User: A cysteine sits on a strand of my target, a HIT domain-containing protein from Comamonas sp. BIGb0124, right where a 64-residue minibinder is modelled against it.

Target: MRTMTPSANPAACKYCTPPSQPRAHDMPFVQGLRCSELFLFPDQTHFGRAVLALDSHHTELFQLSASKLAAFMADVADVAAVIQQISRCDKVNYASYGDVFSHLHMHVVPKHREDFDWGRPFDLESRSPCLLDPTQRDALVARFRDGLSLRLQASASARR

Starting binder: MVKIKIEVEEDEQQAVLRRLARAAHKAKLDARSYLLVDPDGRNFISLELSVDNDEELERFRSWL

Backbone model:
Amino acid sequence: MRTMTPSANPAACKYCTPPSQPRAHDMPFVQGLRCSELFLFPDQTHFGRAVLALDSHHTELFQLSASKLAAFMADVADVAAVIQQISRCDKVNYASYGDVFSHLHMHVVPKHREDFDWGRPFDLESRSPCLLDPTQRDALVARFRDGLSLRLQASASARR
Amino acid sequence: MVKIKIEVEEDEQQAVLRRLARAAHKAKLDARSYLLVDPDGRNFISLELSVDNDEELERFRSWL
Repeated sequence: MRTMTPSANPAACKYCTPPSQPRAHDMPFVQGLRCSELFLFPDQTHFGRAVLALDSHHTELFQLSASKLAAFMADVADVAAVIQQISRCDKVNYASYGDVFSHLHMHVVPKHREDFDWGRPFDLESRSPCLLDPTQRDALVARFRDGLSLRLQASASARR
Repeated sequence: MVKIKIEVEEDEQQAVLRRLARAAHKAKLDARSYLLVDPDGRNFISLELSVDNDEELERFRSWL
């Protein structure tokens, strides 16, 4: 079973924040999953947009064992399902861009047919963001936590 | 710079936001929006629209 490869420079990685320190990014934390941490994306133009970051500092998919890769993709799938329920989106988009922040992460982005960018890639950074006040942000975090809890219950029951 | 604050029903907030975002995009205007809730639980959209003149504002309105 693979147990490796430590990051060459985890201290410079915004996703490798020790529990005793403030996170080096502005994305609100939602919760941990099988092998990833879930964050809200600050710009909620695509309401429900989230980021999954791998729980260890790997920088490429081919560095993961088959079992860890499967667990990561299962986390992505569970989050996408919850995003669909929250947003009632028509499609979910998925993208990982490791050029600037190499720690493996996945943007999971709901899209509606009425969106100005339907049929085109979502913007990684928009010039025209939509931000949430703290109350709206905390409510969205709670909806994600509730939705994930229900999926994990349903998954456990189906295995019986 | 034009600031607009719109009270919306909770279940309409996202649809209204998409319409505003689309109108700004079609008008080629930069915008910044905020989804807000006041202490009484009322939901608002605050929109800051970067316009230089009345013609740009009217173009935005034409796409609403």

How are mutations in the binder judged?

Model: The complexes and the effects on binding are all computed, not measured. Each trial is compared with the reference, the best design so far. In the starting model, the binder's second strand pairs with the target's Pro129 to Asp133 stretch, while its first helix lies against the target's Phe47, His112 and Phe116.

User: The binder's loop residue Leu29 grazes the target's Ser128. Assess whether L29E damages predicted binding.

Model: It does; predicted binding suffers. The variant has no reliable placement on the target, so contacts can't explain why.

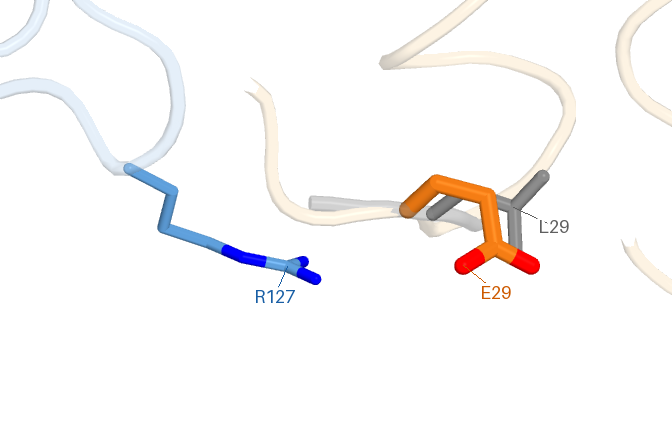
L29E near the target's Arg127, with the old side chain gray, the new one orange and target residues blue. Each close-up shows one of several predicted models, with close polar atoms joined by dashes; the text goes by what most predictions agree on, which may be fewer bonds.

User: Leu35, in the binder's second strand, rests on the target's Phe47, Cys130 and Leu132. Is binding lost with L35M?

Model: No, it's predicted to be preserved. Methionine keeps those contacts and the backbone hydrogen bonds to the target's Leu131 and Asp133, probably because it is similarly hydrophobic and flexible enough to fit.

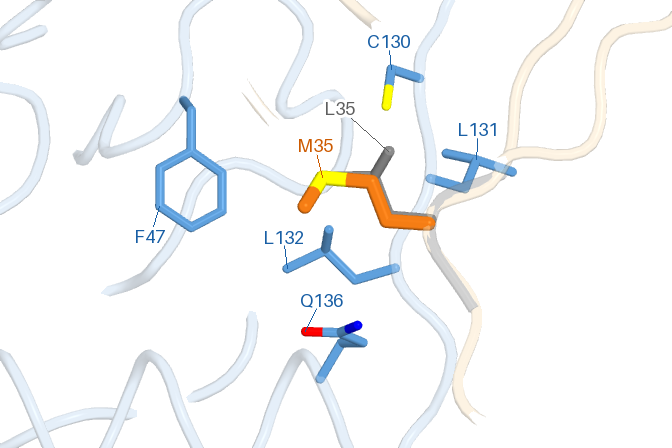
L35M with the target's Phe47, Cys130, Leu131, Leu132 and Gln136.

User: The binder's helix residue Gln14 lies against the target's Phe47. Claim: the Q14E variant and the reference bind about equally. True or false?

Model: True, about equally in the prediction. Glutamate keeps that contact and forms a salt bridge to the target's Arg143, while the binder's Leu36 loses a backbone hydrogen bond to the target's Gln136. The changes may cancel.

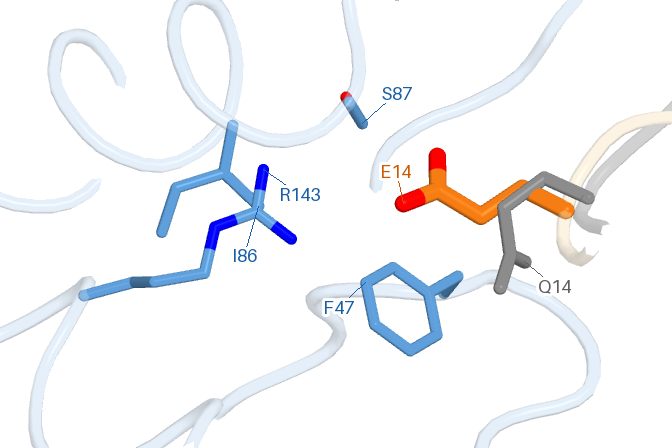
Q14E with the target's Phe47, Ile86, Ser87 and Arg143.

User: At that same position, does Q14M enhance binding?

Model: No, it reduces predicted binding, and the model finds no convincing arrangement for the complex. Since glutamine and glutamate both serve, this spot may prefer a polar tip.

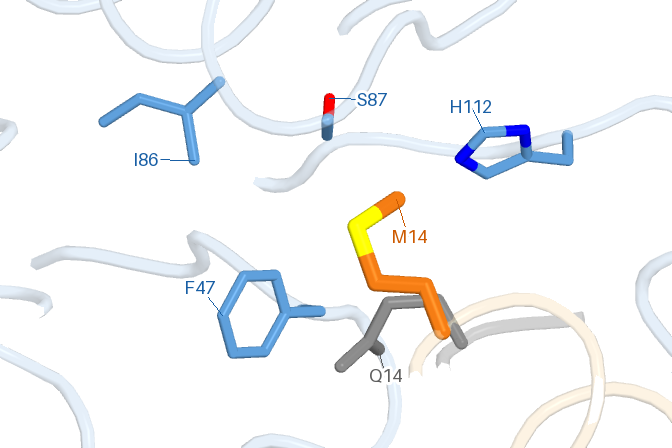
Q14M with the target's Phe47, Ile86, Ser87 and His112.

User: The binder's strand residue Leu36 touches the target's Asp133, and its backbone hydrogen-bonds to Gln136. Is L36E something I'd regret ordering?

Model: Not really; predicted binding is unchanged. Glutamate still touches Asp133 despite their like charges, though the hydrogen bond goes. Leucine appears dispensable here.

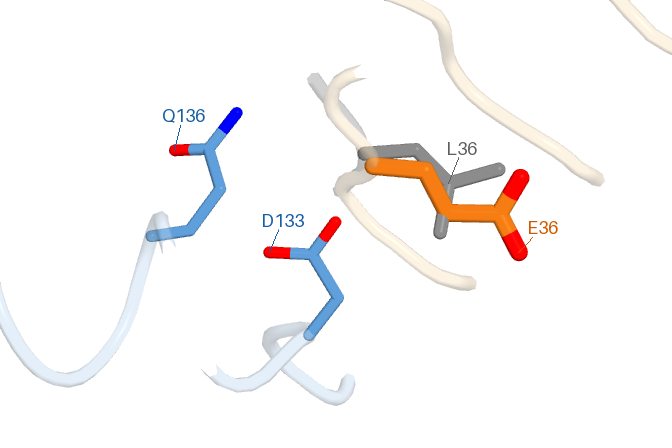
L36E with the target's Asp133 and Gln136.

User: Assess whether L36P, replacing that same leucine, damages binding.

Model: It does; predicted binding suffers, with no dependable docking. Proline lacks a backbone NH and restricts the chain, so it probably distorts the pairing strand.

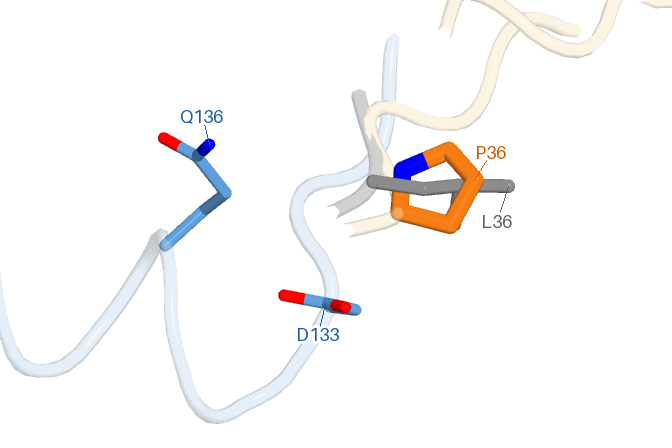
L36P with the target's Asp133 and Gln136.

User: Earlier in that strand, the backbone of Ala31 hydrogen-bonds to the target's Ser128. Is binding lost with A31P?

Model: Yes, predicted binding declines, and the binder's placement becomes uncertain. Proline may disrupt the backbone geometry that this bond needs.

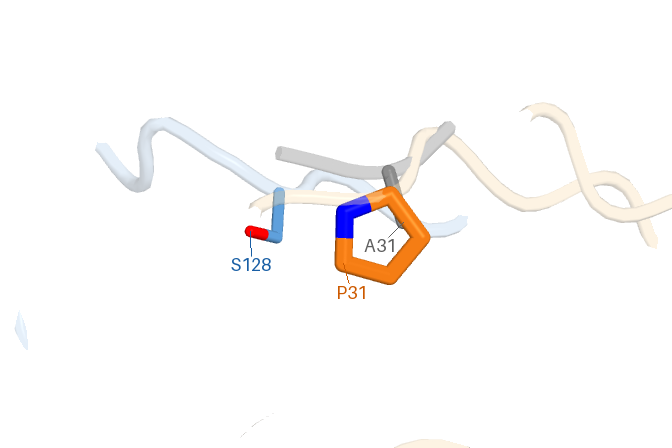
A31P with the target's Ser128.

User: Back to the binder's Leu36, beside the target's Asp133 and Gln136. Claim: the L36K variant and the reference bind about equally. True or false?

Model: False; the variant is predicted to bind better and becomes the reference. Lysine touches Asp133 but drops the hydrogen bond to Gln136. The binder's Leu35 gains contact with Gln136, and both it and Ser33 lose the target's Cys130. A positive charge may suit Asp133, but no salt bridge appears and glutamate carries no penalty, so the reason is uncertain.

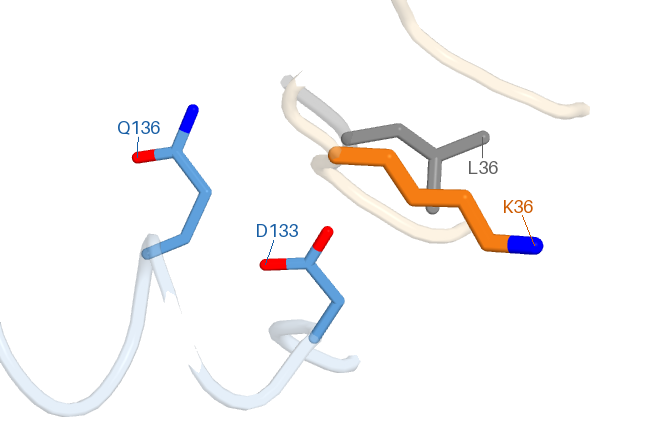
L36K with the target's Asp133 and Gln136.

User: Gln13, on the binder's helix, just brushes the target's Gln136. Does Q13L enhance binding?

Model: No, it reduces predicted binding. Leucine makes no lasting contact, although the binder's Ser33 regains the target's Cys130. A polar residue may better suit this edge of the interface.

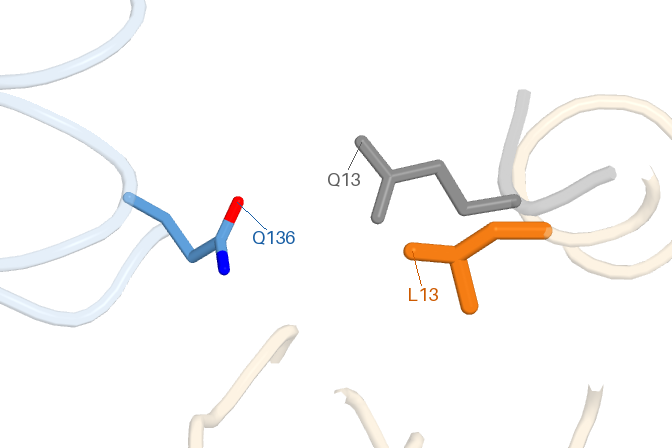
Q13L with the target's Gln136.

User: The binder's loop residue Lys28 has no consistent partner on the target. Would I regret ordering K28W?

Model: Probably; predicted binding gets worse. Tryptophan only skims the target's Arg127, so its large ring likely gains little to offset removing a soluble, charged residue.

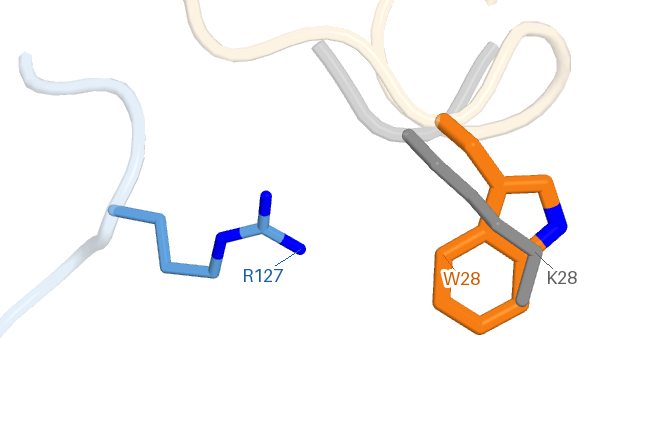
K28W with the target's Arg127.

User: Asn43, in the binder's third strand, hydrogen-bonds to the target's Gln136. Assess whether N43E damages binding.

Model: It does; predicted binding suffers. Glutamate keeps a hydrogen bond to Gln136 and also presses against it, so the contacts don't explain the decline. The added charge or length may be unwelcome.

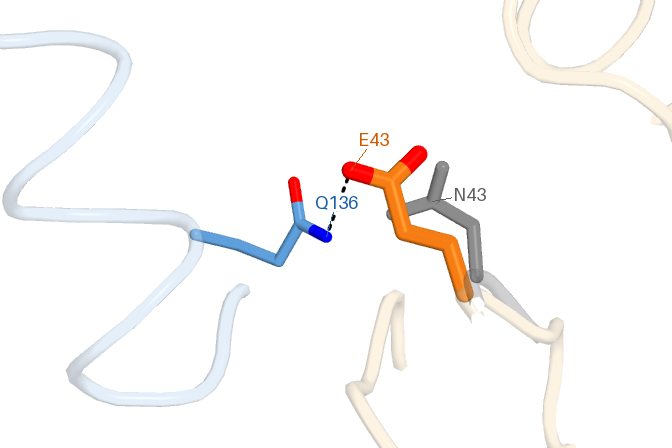
N43E with the target's Gln136.

User: The binder's Ser33 pairs through its backbone with the target's Pro129 and Leu131. Is binding lost with S33T?

Model: No, a large gain is predicted, and this becomes the reference. Threonine keeps the pairing and packs against the target's Cys130. Its extra methyl group probably improves the fit, and its branched shape favors a strand, which may steady the paired backbone.

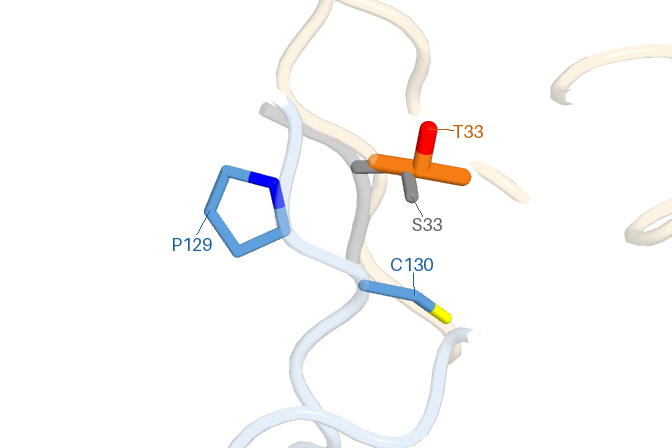
S33T with the target's Pro129 and Cys130.

User: The binder's Val37 rests on the target's Thr135, and its backbone hydrogen-bonds to Asp133. Claim: the V37T variant and the reference bind about equally. True or false?

Model: False; the variant is predicted to bind better and is carried forward. Threonine keeps both contacts and adds a hydrogen bond to the target's Gln136. It likely helps by offering a hydroxyl to polar neighbors while retaining valine's shape.

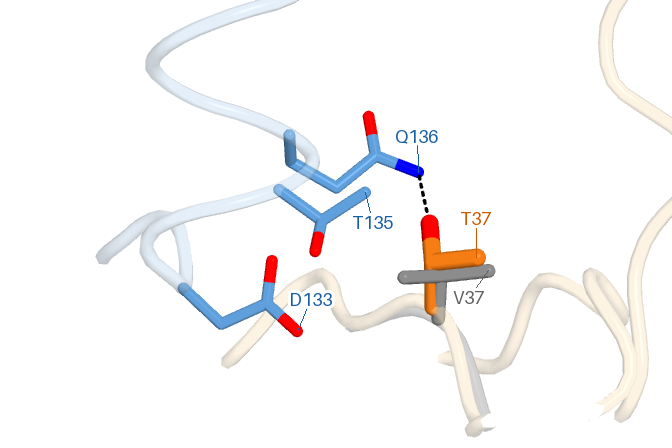
V37T with the target's Asp133, Thr135 and Gln136.

User: The binder's Gln14 now touches the target's Phe47 and hydrogen-bonds to the backbone of Ile86. Does Q14P enhance binding?

Model: No, it reduces predicted binding. Proline keeps Phe47 but loses the hydrogen bond, and new contacts elsewhere don't compensate. That fits a preference for a polar tip, though proline may also disturb the helix.

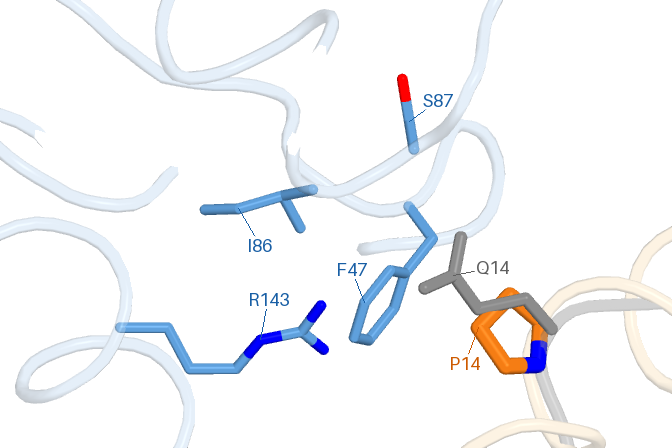
Q14P with the target's Phe47, Ile86, Ser87 and Arg143.

User: Leu17, on the same helix, sits against the target's Cys130. Is L17N one I'd regret ordering?

Model: Not really; predicted binding is about unchanged. Asparagine hardly reaches Cys130, but the binder's Leu35 moves into contact with it, perhaps compensating. Hydrogen bonds to the target also shift, with the binder's Gln13 and Lys36 gaining them and Gln14 and Asn43 losing theirs.

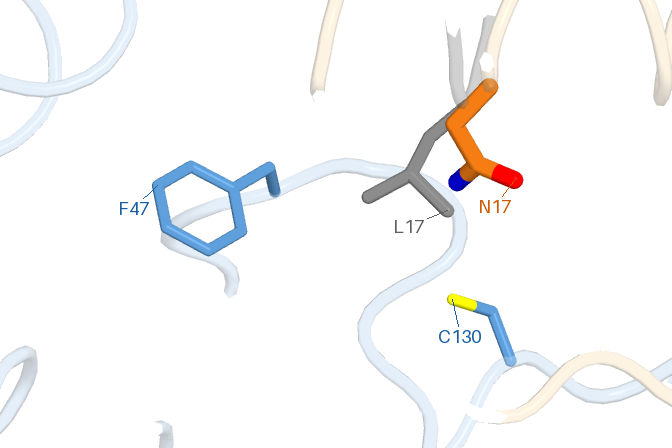
L17N with the target's Phe47 and Cys130.

User: The binder's helix residue Arg22 hydrogen-bonds to the backbone of the target's Glu114. Assess whether R22K damages binding.

Model: It doesn't; predicted binding is stable. Lysine makes the same bond, suggesting that either long, positive side chain serves.

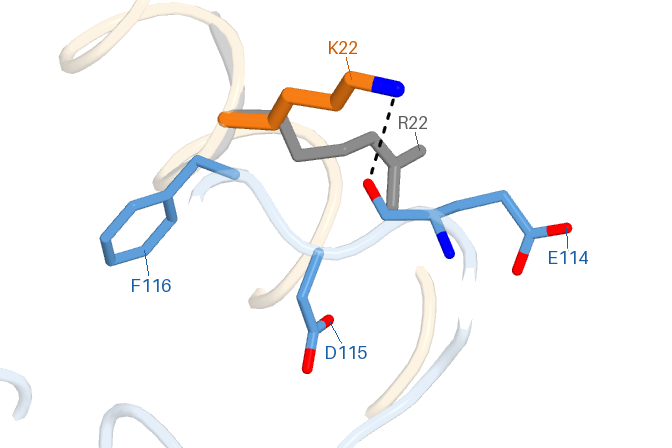
R22K with the target's Glu114, Asp115 and Phe116.

User: The binder's Leu35 now touches the target's Leu132 and Gln136 and still pairs with Leu131 and Asp133. Is binding lost with L35F?

Model: Yes, predicted binding declines sharply. Phenylalanine keeps those contacts and adds the target's Phe47 and Cys130, so contacts alone don't explain it. Given that methionine is tolerated, a rigid, bulky ring may strain the fit.

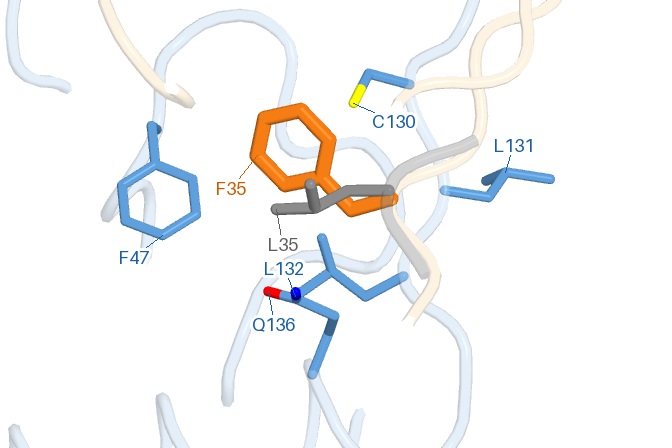
L35F with the target's Phe47, Cys130, Leu131, Leu132 and Gln136.

User: Which design comes out best, and what does this target want?

Model: The best carries S33T, L36K and V37T. It is predicted to bind far better than the start, with a confidently modelled interface.

Final binder: MVKIKIEVEEDEQQAVLRRLARAAHKAKLDARTYLKTDPDGRNFISLELSVDNDEELERFRSWL

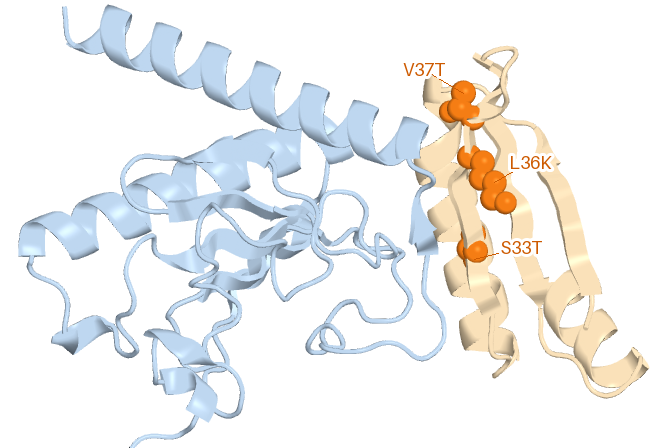
The final complex, with the target pale blue, the binder pale orange and the mutated side chains as orange spheres.

The predictions favor an intact binder strand from position 31 to 37, running along the target's Ser128 to Asp133. They prefer threonine at 33 against the target's Cys130, leucine or methionine at 35 by Leu132, lysine at 36 beside Asp133, and threonine at 37 reaching Gln136, which the binder's Asn43 also hydrogen-bonds.

On the binder's helix, they favor glutamine or glutamate at 14 by the target's Phe47 and accept arginine or lysine at 22 by Glu114, while 17 tolerates asparagine. The binder's Arg18, Ala21, His25 and Asp30 meet the target's His112, Phe116 and Arg127, but remain untested.

The predictions disfavor proline at binder positions 14, 31 and 36, phenylalanine at 35, glutamate at 29 and 43, and the hydrophobic replacements tried at 13, 14 and 28.